Sequence variants of a minibinder against NlpE

The target was the copper resistance protein NlpE from Mesonia, or possibly one domain of it. Its binding site consisted mainly of an accessible β-strand and a neighbouring loop.

Target sequence: MKIKILGSILVLFNLLSCNPTSIDYVGVYEGKLPCDGCDEVETKLTLKEDEAYMLYEIYKSSNGNEIKRITGNFEWTDTQDVLVIQQVEALPIYFKIEENRVIQLDPQGKSYSNEQDYILTKIEE

Starting minibinder, 69 residues: NEKRKAILETGGIRYDIEVERVERDGETVYDVTITVTDKNGNKKEYPGPLYEPPKDPDDYDAAIEEIIN

This is the structural model for those sequences.
Amino acid sequence: MKIKILGSILVLFNLLSCNPTSIDYVGVYEGKLPCDGCDEVETKLTLKEDEAYMLYEIYKSSNGNEIKRITGNFEWTDTQDVLVIQQVEALPIYFKIEENRVIQLDPQGKSYSNEQDYILTKIEE
Amino acid sequence: NEKRKAILETGGIRYDIEVERVERDGETVYDVTITVTDKNGNKKEYPGPLYEPPKDPDDYDAAIEEIIN
């Protein structure tokens, strides 16, 4: 009965999903982040259990707003509780996961000196 | 004189959307340009009107609506 072995293999692949954090990171996070060249970035990050994400940003400026929406799958990095979103023709975006919040890191995955300005807070559904 | 921009990225494809709202003979007209960039950096431009934009993902139409509104 060789077919039974294939079923077991599929289950094992699903169990190999490596989440390096015990934090319940699934949810929606919002905040207003600093911007180089604009007034601020109104940011909404949605994280899902299958590592899917949606990132929605409004770059606020007196010259008119710019809207950015990206979707895809994030990757865990070698740094504990840090994920990365790769972009086309843009620098990677790093977030550190914490209880009920995420913190945006710099494009090298390091904390900003003014870390409190880069917090997205988990919102209730 | 009003120009707005949006960026949509999904499936490894980047869409740069520019919308210029102009008044022409008392009527508001939207000039739309979409530049599509694949993951290798290859670009293709689709000037408005957009009867043949890429039929990709659901989110590009939503981005245009948010620009206009």

All structures and binding effects described here were computed, not measured, and may be mistaken.

In the starting model, the binder's first strand paired with the target backbone at Ile67, Arg69 and Thr71, while binder residues Arg14, Thr37 and Lys43 met the target loop at Val88 and Glu89. Each trial added mutations to the best design so far, called the parent.

1. The first trial combined p.Thr37Gln and p.Asp38Tyr in the binder's third strand. Thr37 had rested against target Val88 and Glu89, while Asp38 only grazed Val88. As a result of these mutations, predicted affinity decreased. Gln37 and Tyr38 made only glancing contact, and binder Lys43 lost its salt bridge to target Glu89. The compact threonine may have fitted the loop better than glutamine, although the mutations were not tested separately.

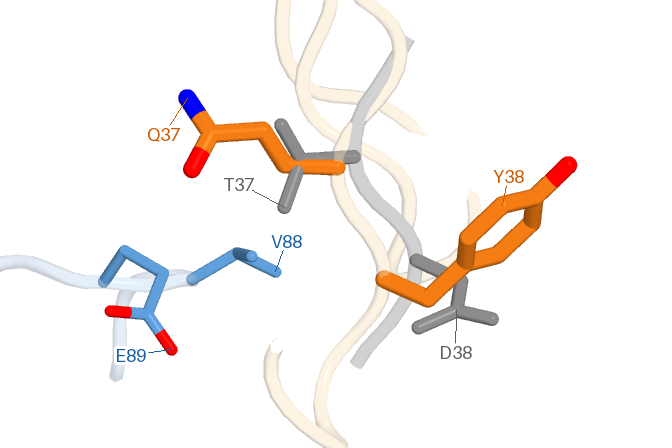
Mutations p.Thr37Gln and p.Asp38Tyr, with old side chains in gray, new ones in orange, and target Val88 and Glu89 in blue. The close-ups each come from a single predicted structure, whose polar contacts are dashed; the text counts only contacts that most of the models share.

2. Next came p.Ala6Tyr and p.Glu9Gln in the first strand, with p.Asp59Thr at a noncontacting helix position. Ala6 had leaned on target Ile67. Glu9 had paired with the backbone of target Arg69 and Thr71, nestled against Ile70, Gln87 and Val88, and hydrogen-bonded to the Val88 backbone. The prediction placed this variant about level with the parent. Tyr6 and Gln9 preserved those contacts, and Gln9 added a hydrogen bond to the target Gln86 backbone, so position 9 apparently did not require a negative charge.

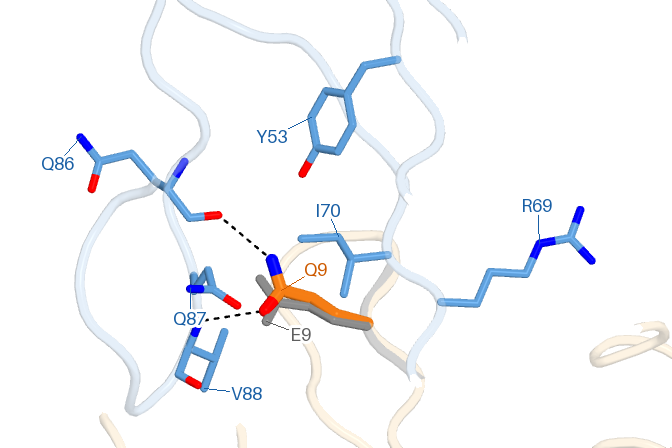
Mutation p.Glu9Gln beside target Arg69, Ile70, Gln86, Gln87 and Val88.

3. The mutation p.Glu66Trp replaced a glutamate in the binder's helix that had no lasting contact with the target. The complex was expected to form about as readily as before. Tryptophan did not engage the target either, so its large ring presumably had nothing to bury itself against.

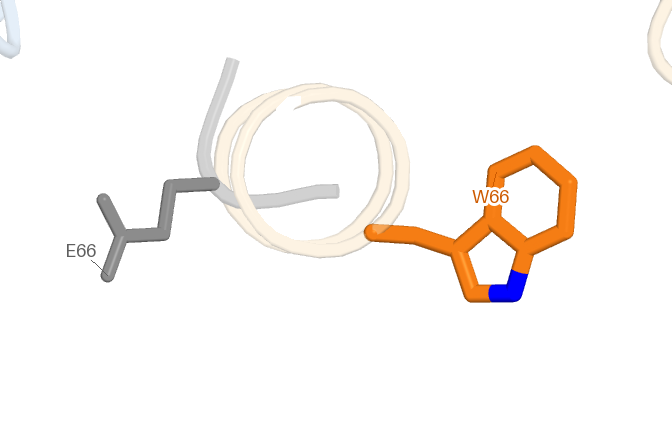
Mutation p.Glu66Trp, with the old binder superimposed on the new pose and no target residue nearby.

4. Here p.Ala6Tyr was paired with p.Glu9Arg, changing the binder residue beside target Ile67 and the one spanning the target's strand and loop. In this variant, predicted recognition of the target was far poorer. The binder could not be placed reliably, leaving no contacts to inspect. Since Tyr6 had been tolerated in trial 2, suspicion fell on arginine, which is longer than glutamate and opposite in charge.

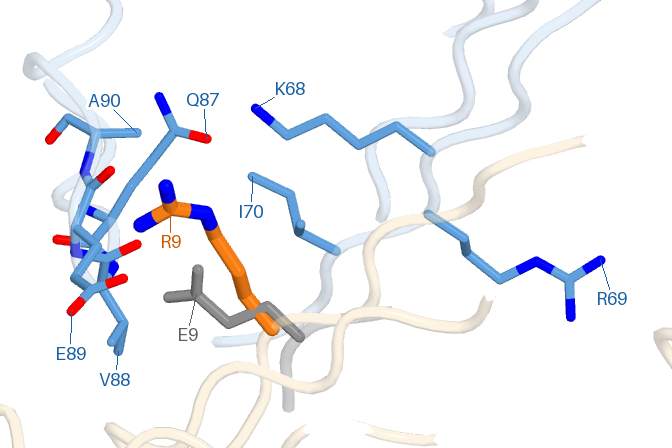
Mutation p.Glu9Arg, laid onto the parent's pose near target Lys68, Ile70, Gln87 and Val88.

5. The mutations p.Lys39Ala, in a binder loop, and p.Asp59Glu, in the helix, altered residues with no persistent target contact. Against the parent, the variant likely tied on modelled binding. Neither replacement engaged the target, consistent with both positions lying outside the interface.

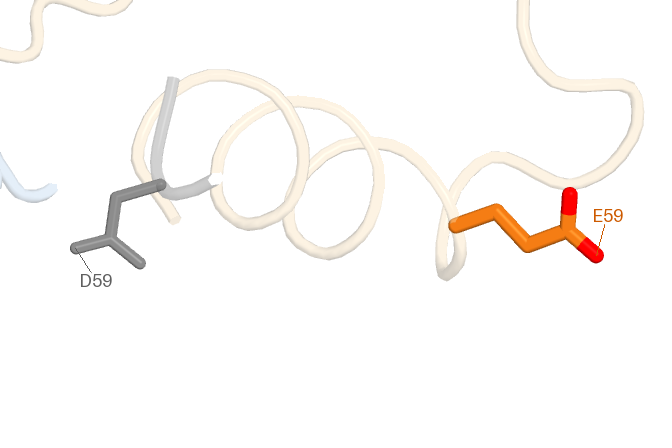
Mutation p.Asp59Glu, with the old binder overlaid on the new pose and no target residue in range.

6. Two prolines were exchanged, through p.Pro49Ile in the binder's fourth strand and p.Pro57Ala in its helix. Neither had been in sustained contact with the target. When the pair was modelled, the complex was stabilized, and this variant became the parent. The new residues also lacked steady contacts, so their interactions did not explain the gain. Replacing proline restores a backbone amide hydrogen and might have regularized the strand or helix, but either mutation could have been responsible.

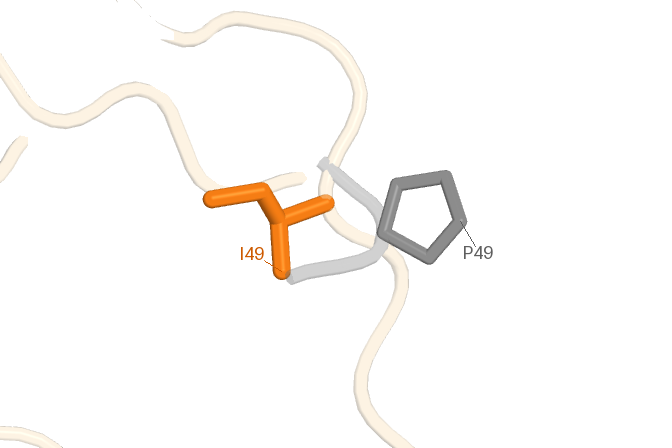
Mutation p.Pro49Ile, with no target residue close enough to draw.

7. This trial brought together p.Ile7Trp, p.Glu9Arg and p.Asn69Tyr. In the first strand, Ile7 had paired with the backbone of target Ile67 and Arg69 and lain against Lys68, while Glu9 reached the target loop. The binder's terminal Asn69 had hydrogen-bonded to target Arg69. With these mutations, computed affinity fell sharply. No dependable binding geometry emerged. Arg9 was the feature shared with trial 4, though the other mutations may have contributed.

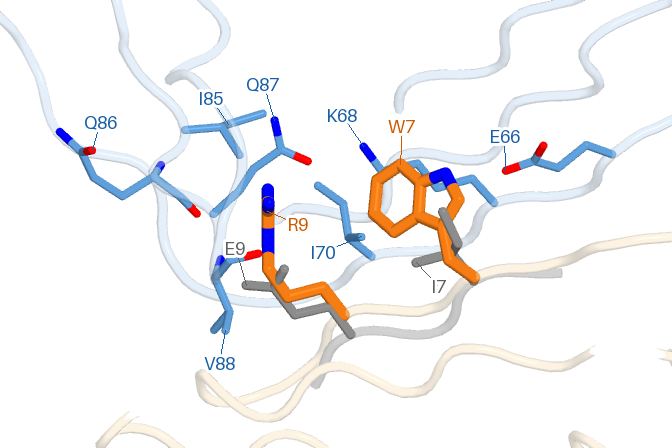
Mutations p.Glu9Arg and p.Ile7Trp, laid onto the parent's pose beside target Lys68, Ile70, Gln87 and Val88.

8. On its own, p.Ile7Leu shifted the branch point of the binder side chain lying against target Lys68. The calculation ranked it roughly level with the parent, which was retained. Leu7 kept that contact and the backbone bonds to target Ile67 and Arg69, suggesting that the exact aliphatic shape mattered little.

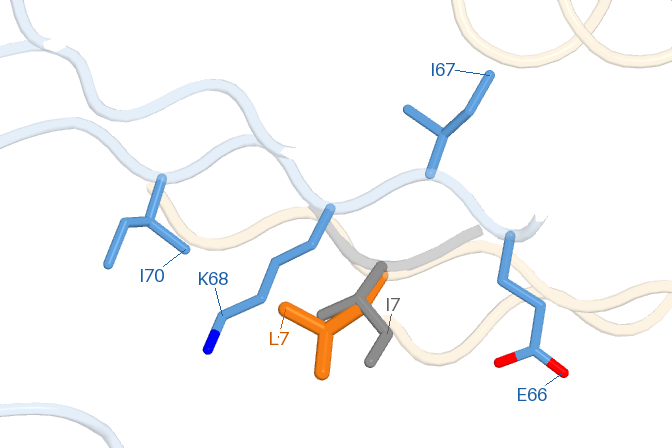
Mutation p.Ile7Leu with target Glu66, Ile67, Lys68 and Ile70.

9. The single mutation p.Glu9Lys reversed the charge of the binder residue that had fitted against target Ile70, Gln87 and Val88. The complex was predicted to form much less readily. No trustworthy pose was found, and this time the loss belonged to position 9 alone. Unlike glutamate or glutamine, charged lysine cannot accept a side-chain hydrogen bond, which plausibly made it a poor partner for the loop backbone.

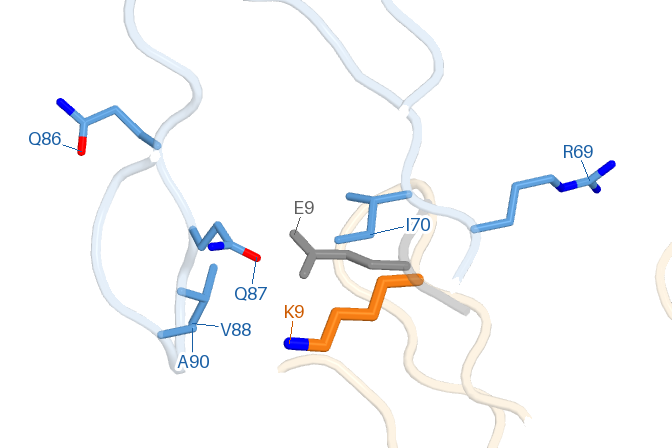
Mutation p.Glu9Lys among target Arg69, Ile70, Gln87 and Val88.

10. The mutations p.Ile7Phe and p.Glu9Arg replaced strand-pairing binder residues whose side chains had met target Lys68 and the Val88 loop, respectively. Modelled recognition of the target was far poorer. The binder's placement was again uncertain. Every variant carrying Arg9 had behaved like the lysine variant, so little could be inferred about phenylalanine itself.

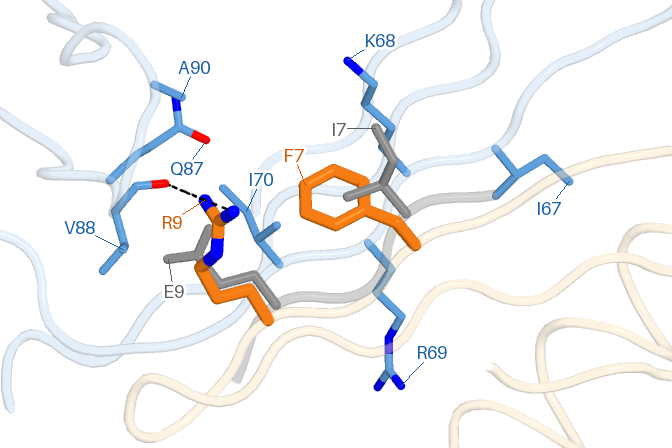
Mutations p.Glu9Arg and p.Ile7Phe near target Ile67, Lys68, Ile70 and Val88.

11. With p.Glu9Leu, a hydrophobic side chain replaced the binder carboxylate that had bonded to the backbone of target Val88. Against the parent, it likely lost on predicted binding, and by a wide margin. Leu9 retained only its backbone pairing with target Thr71 and its contact with Gln87. Binder Leu8 also parted from target Arg69, and binder Glu65 from target Ile67. Avoiding positive charge was evidently not enough: the site seemed to need a polar tip of suitable reach.

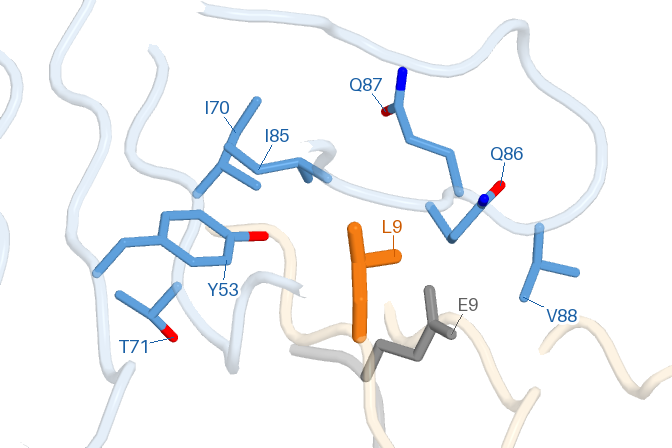
Mutation p.Glu9Leu, with the old binder laid onto the new pose, near target Ile70, Thr71, Gln87 and Val88.

12. The first-strand mutations p.Arg4Glu and p.Ile7Tyr accompanied p.Asp61Glu in the helix. Arg4 had touched target Gly64, Ile7 had lain along Lys68, and Asp61 had just brushed Asn65 and Ile67. In the model, the complex was stabilized, and all three mutations were carried forward. Glu4 made no lasting contact, Tyr7 additionally reached target Ile70, and Glu61 formed a salt bridge with target Arg69. Binder Ala57 settled against target Tyr56 and Arg69, and binder Arg14 gained a bond to the target Glu89 backbone, while binder Leu8 and Glu65 lost contacts. The extra reach of Glu61 offered a plausible explanation, but no mutation was isolated.

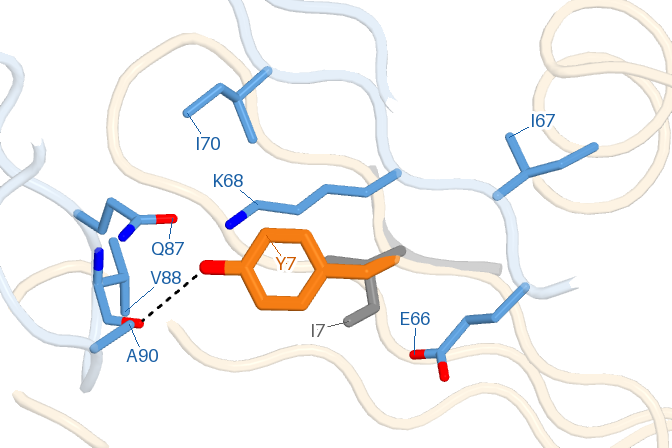
Mutation p.Ile7Tyr beside target Ile67, Lys68, Ile70 and Val88.

13. The mutation p.Lys5Arg changed a first-strand residue that had rested on target Glu66 and paired with the Ile67 backbone. Predicted affinity held about steady, and the parent was kept. Arg5 still met Glu66 but lacked the backbone bond, suggesting that this end of the strand pairing had some slack.

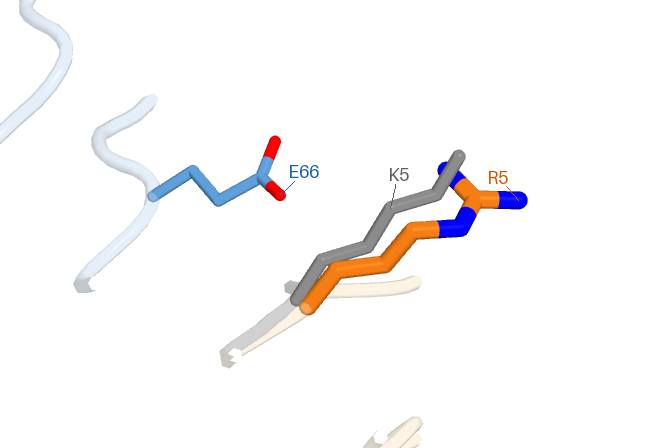
Mutation p.Lys5Arg next to target Glu66.

14. This variant carried p.Glu2Gln near the binder's amino terminus, p.Arg14Ile in its second strand and p.Gly41Glu in its fourth. Glu2 and Gly41 had only skimmed target Asn63 and Glu89, respectively, whereas Arg14 had lain against Val88 and hydrogen-bonded to the Val88 and Glu89 backbone. The prediction placed the variant far below the parent. Gln2 remained peripheral, Glu41 made no steady contact, and Ile14 touched the loop without hydrogen bonding. Binder Thr37 lost its loop contacts and Glu9 left target Gln87, although binder Glu61 gained packing with target Arg69. Losing arginine's hydrogen-bond donors was the likeliest cause, but repulsion between binder Glu41 and target Glu89 could not be excluded.

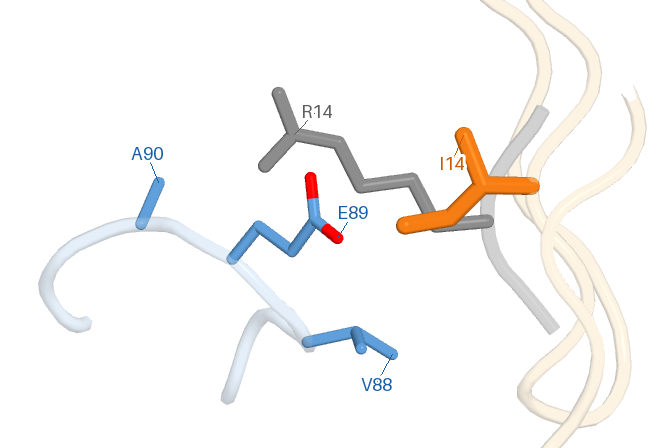
Mutation p.Arg14Ile with target Val88, Glu89 and Ala90.

15. The pair p.Glu9Phe and p.Asp58Gln removed two binder carboxylates. Glu9 had bonded to the target loop, and Asp58, in the helix, had formed a salt bridge with target Arg69. The complex was expected to form far less readily. No reliable arrangement could be assigned to it. Given the leucine result, a nonpolar ring at position 9 was probably enough to cause this, leaving the importance of Asp58 unresolved.

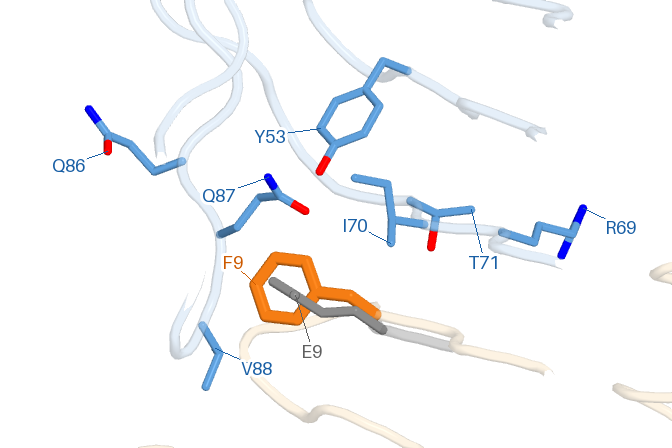
Mutation p.Glu9Phe among target Arg69, Ile70, Thr71, Gln87 and Val88.

16. With p.Tyr7Gln, a flexible amide replaced the binder ring that had lain across target Lys68 and Ile70. When this mutation was modelled, the complex was stabilized, and the variant became the parent. Gln7 kept the backbone pairing and the Lys68 contact but gave up Ile70. The contacts did not account for the improvement, though a slimmer side chain may have been easier to accommodate.

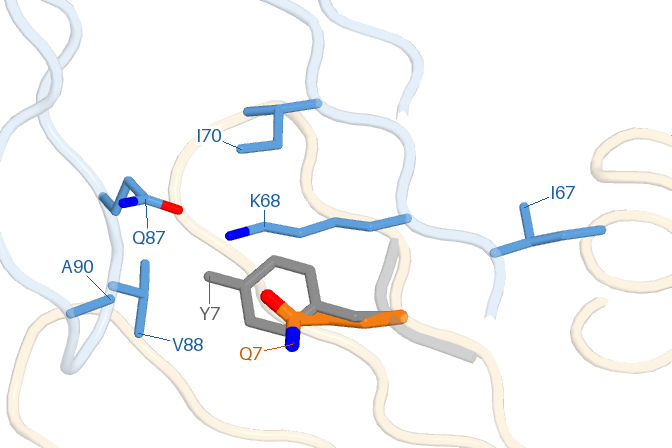
Mutation p.Tyr7Gln near target Ile67, Lys68, Ile70 and Val88.

17. The mutation p.Gln7Ile restored the original binder residue where glutamine had touched target Lys68. Computed affinity was essentially unchanged, so Gln7 stayed. Ile7 made the same contacts, although binder Arg14 lost its bond to the target Glu89 backbone. The tie suggested that the preceding gain came from removing tyrosine, and that tyrosine had probably not driven the gain in trial 12.

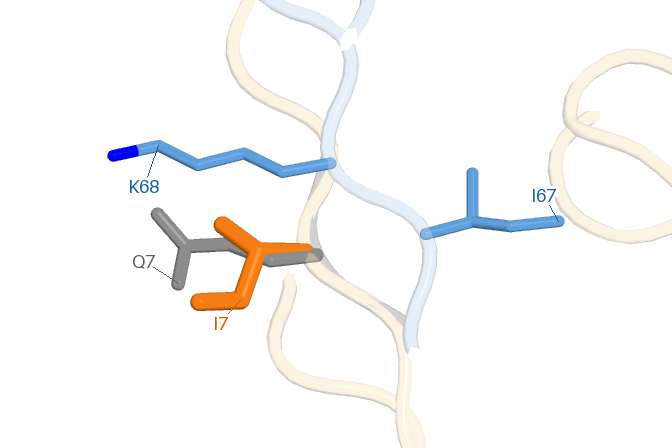
Mutation p.Gln7Ile beside target Ile67 and Lys68.

The best design was that of trial 16, which ranked far above the start in predicted binding and had a confidently modelled interface. It carried p.Arg4Glu, p.Ile7Gln, p.Pro49Ile, p.Pro57Ala and p.Asp61Glu.

Final sequence: NEKEKAQLETGGIRYDIEVERVERDGETVYDVTITVTDKNGNKKEYPGILYEPPKDADDYEAAIEEIIN

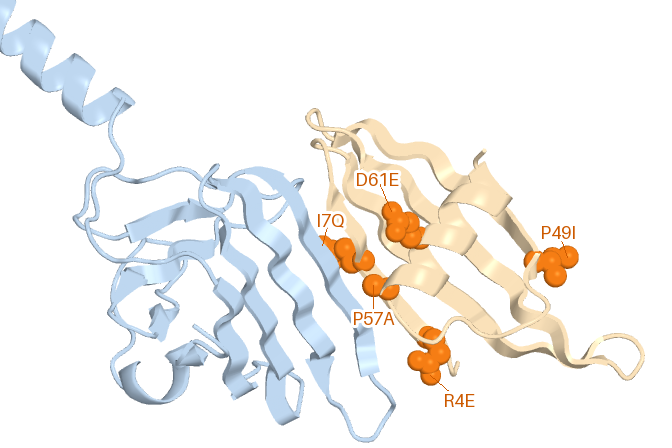
The whole final complex, with the target in pale blue, the binder in pale orange and side chains that differ from the start as orange spheres.

The predictions favored a binder that extended the target's sheet through backbone pairing at binder positions 7 and 9, supported by Lys5, Ala6 and Thr10. Position 9 called for glutamate or glutamine, able to hydrogen-bond to the target Val88 backbone. Position 7 was more permissive, accepting glutamine, isoleucine or leucine, with tyrosine less favored, and position 5 took lysine or arginine.

At the target's Val88 and Glu89, the favored arrangement was a hydrogen-bonding arginine at binder position 14, a compact threonine at 37 and a salt-bridging lysine at 43. Around target Arg69, the best models placed a small Ala57 and the acidic Asp58 and Glu61 from the binder's helix. These preferences rested on contacts and combined mutations, as did the benefit of replacing the prolines at 49 and 57. Variants that loosened the hold on the target loop fared worse, and the clearest thing to avoid was a basic or hydrophobic side chain at binder position 9.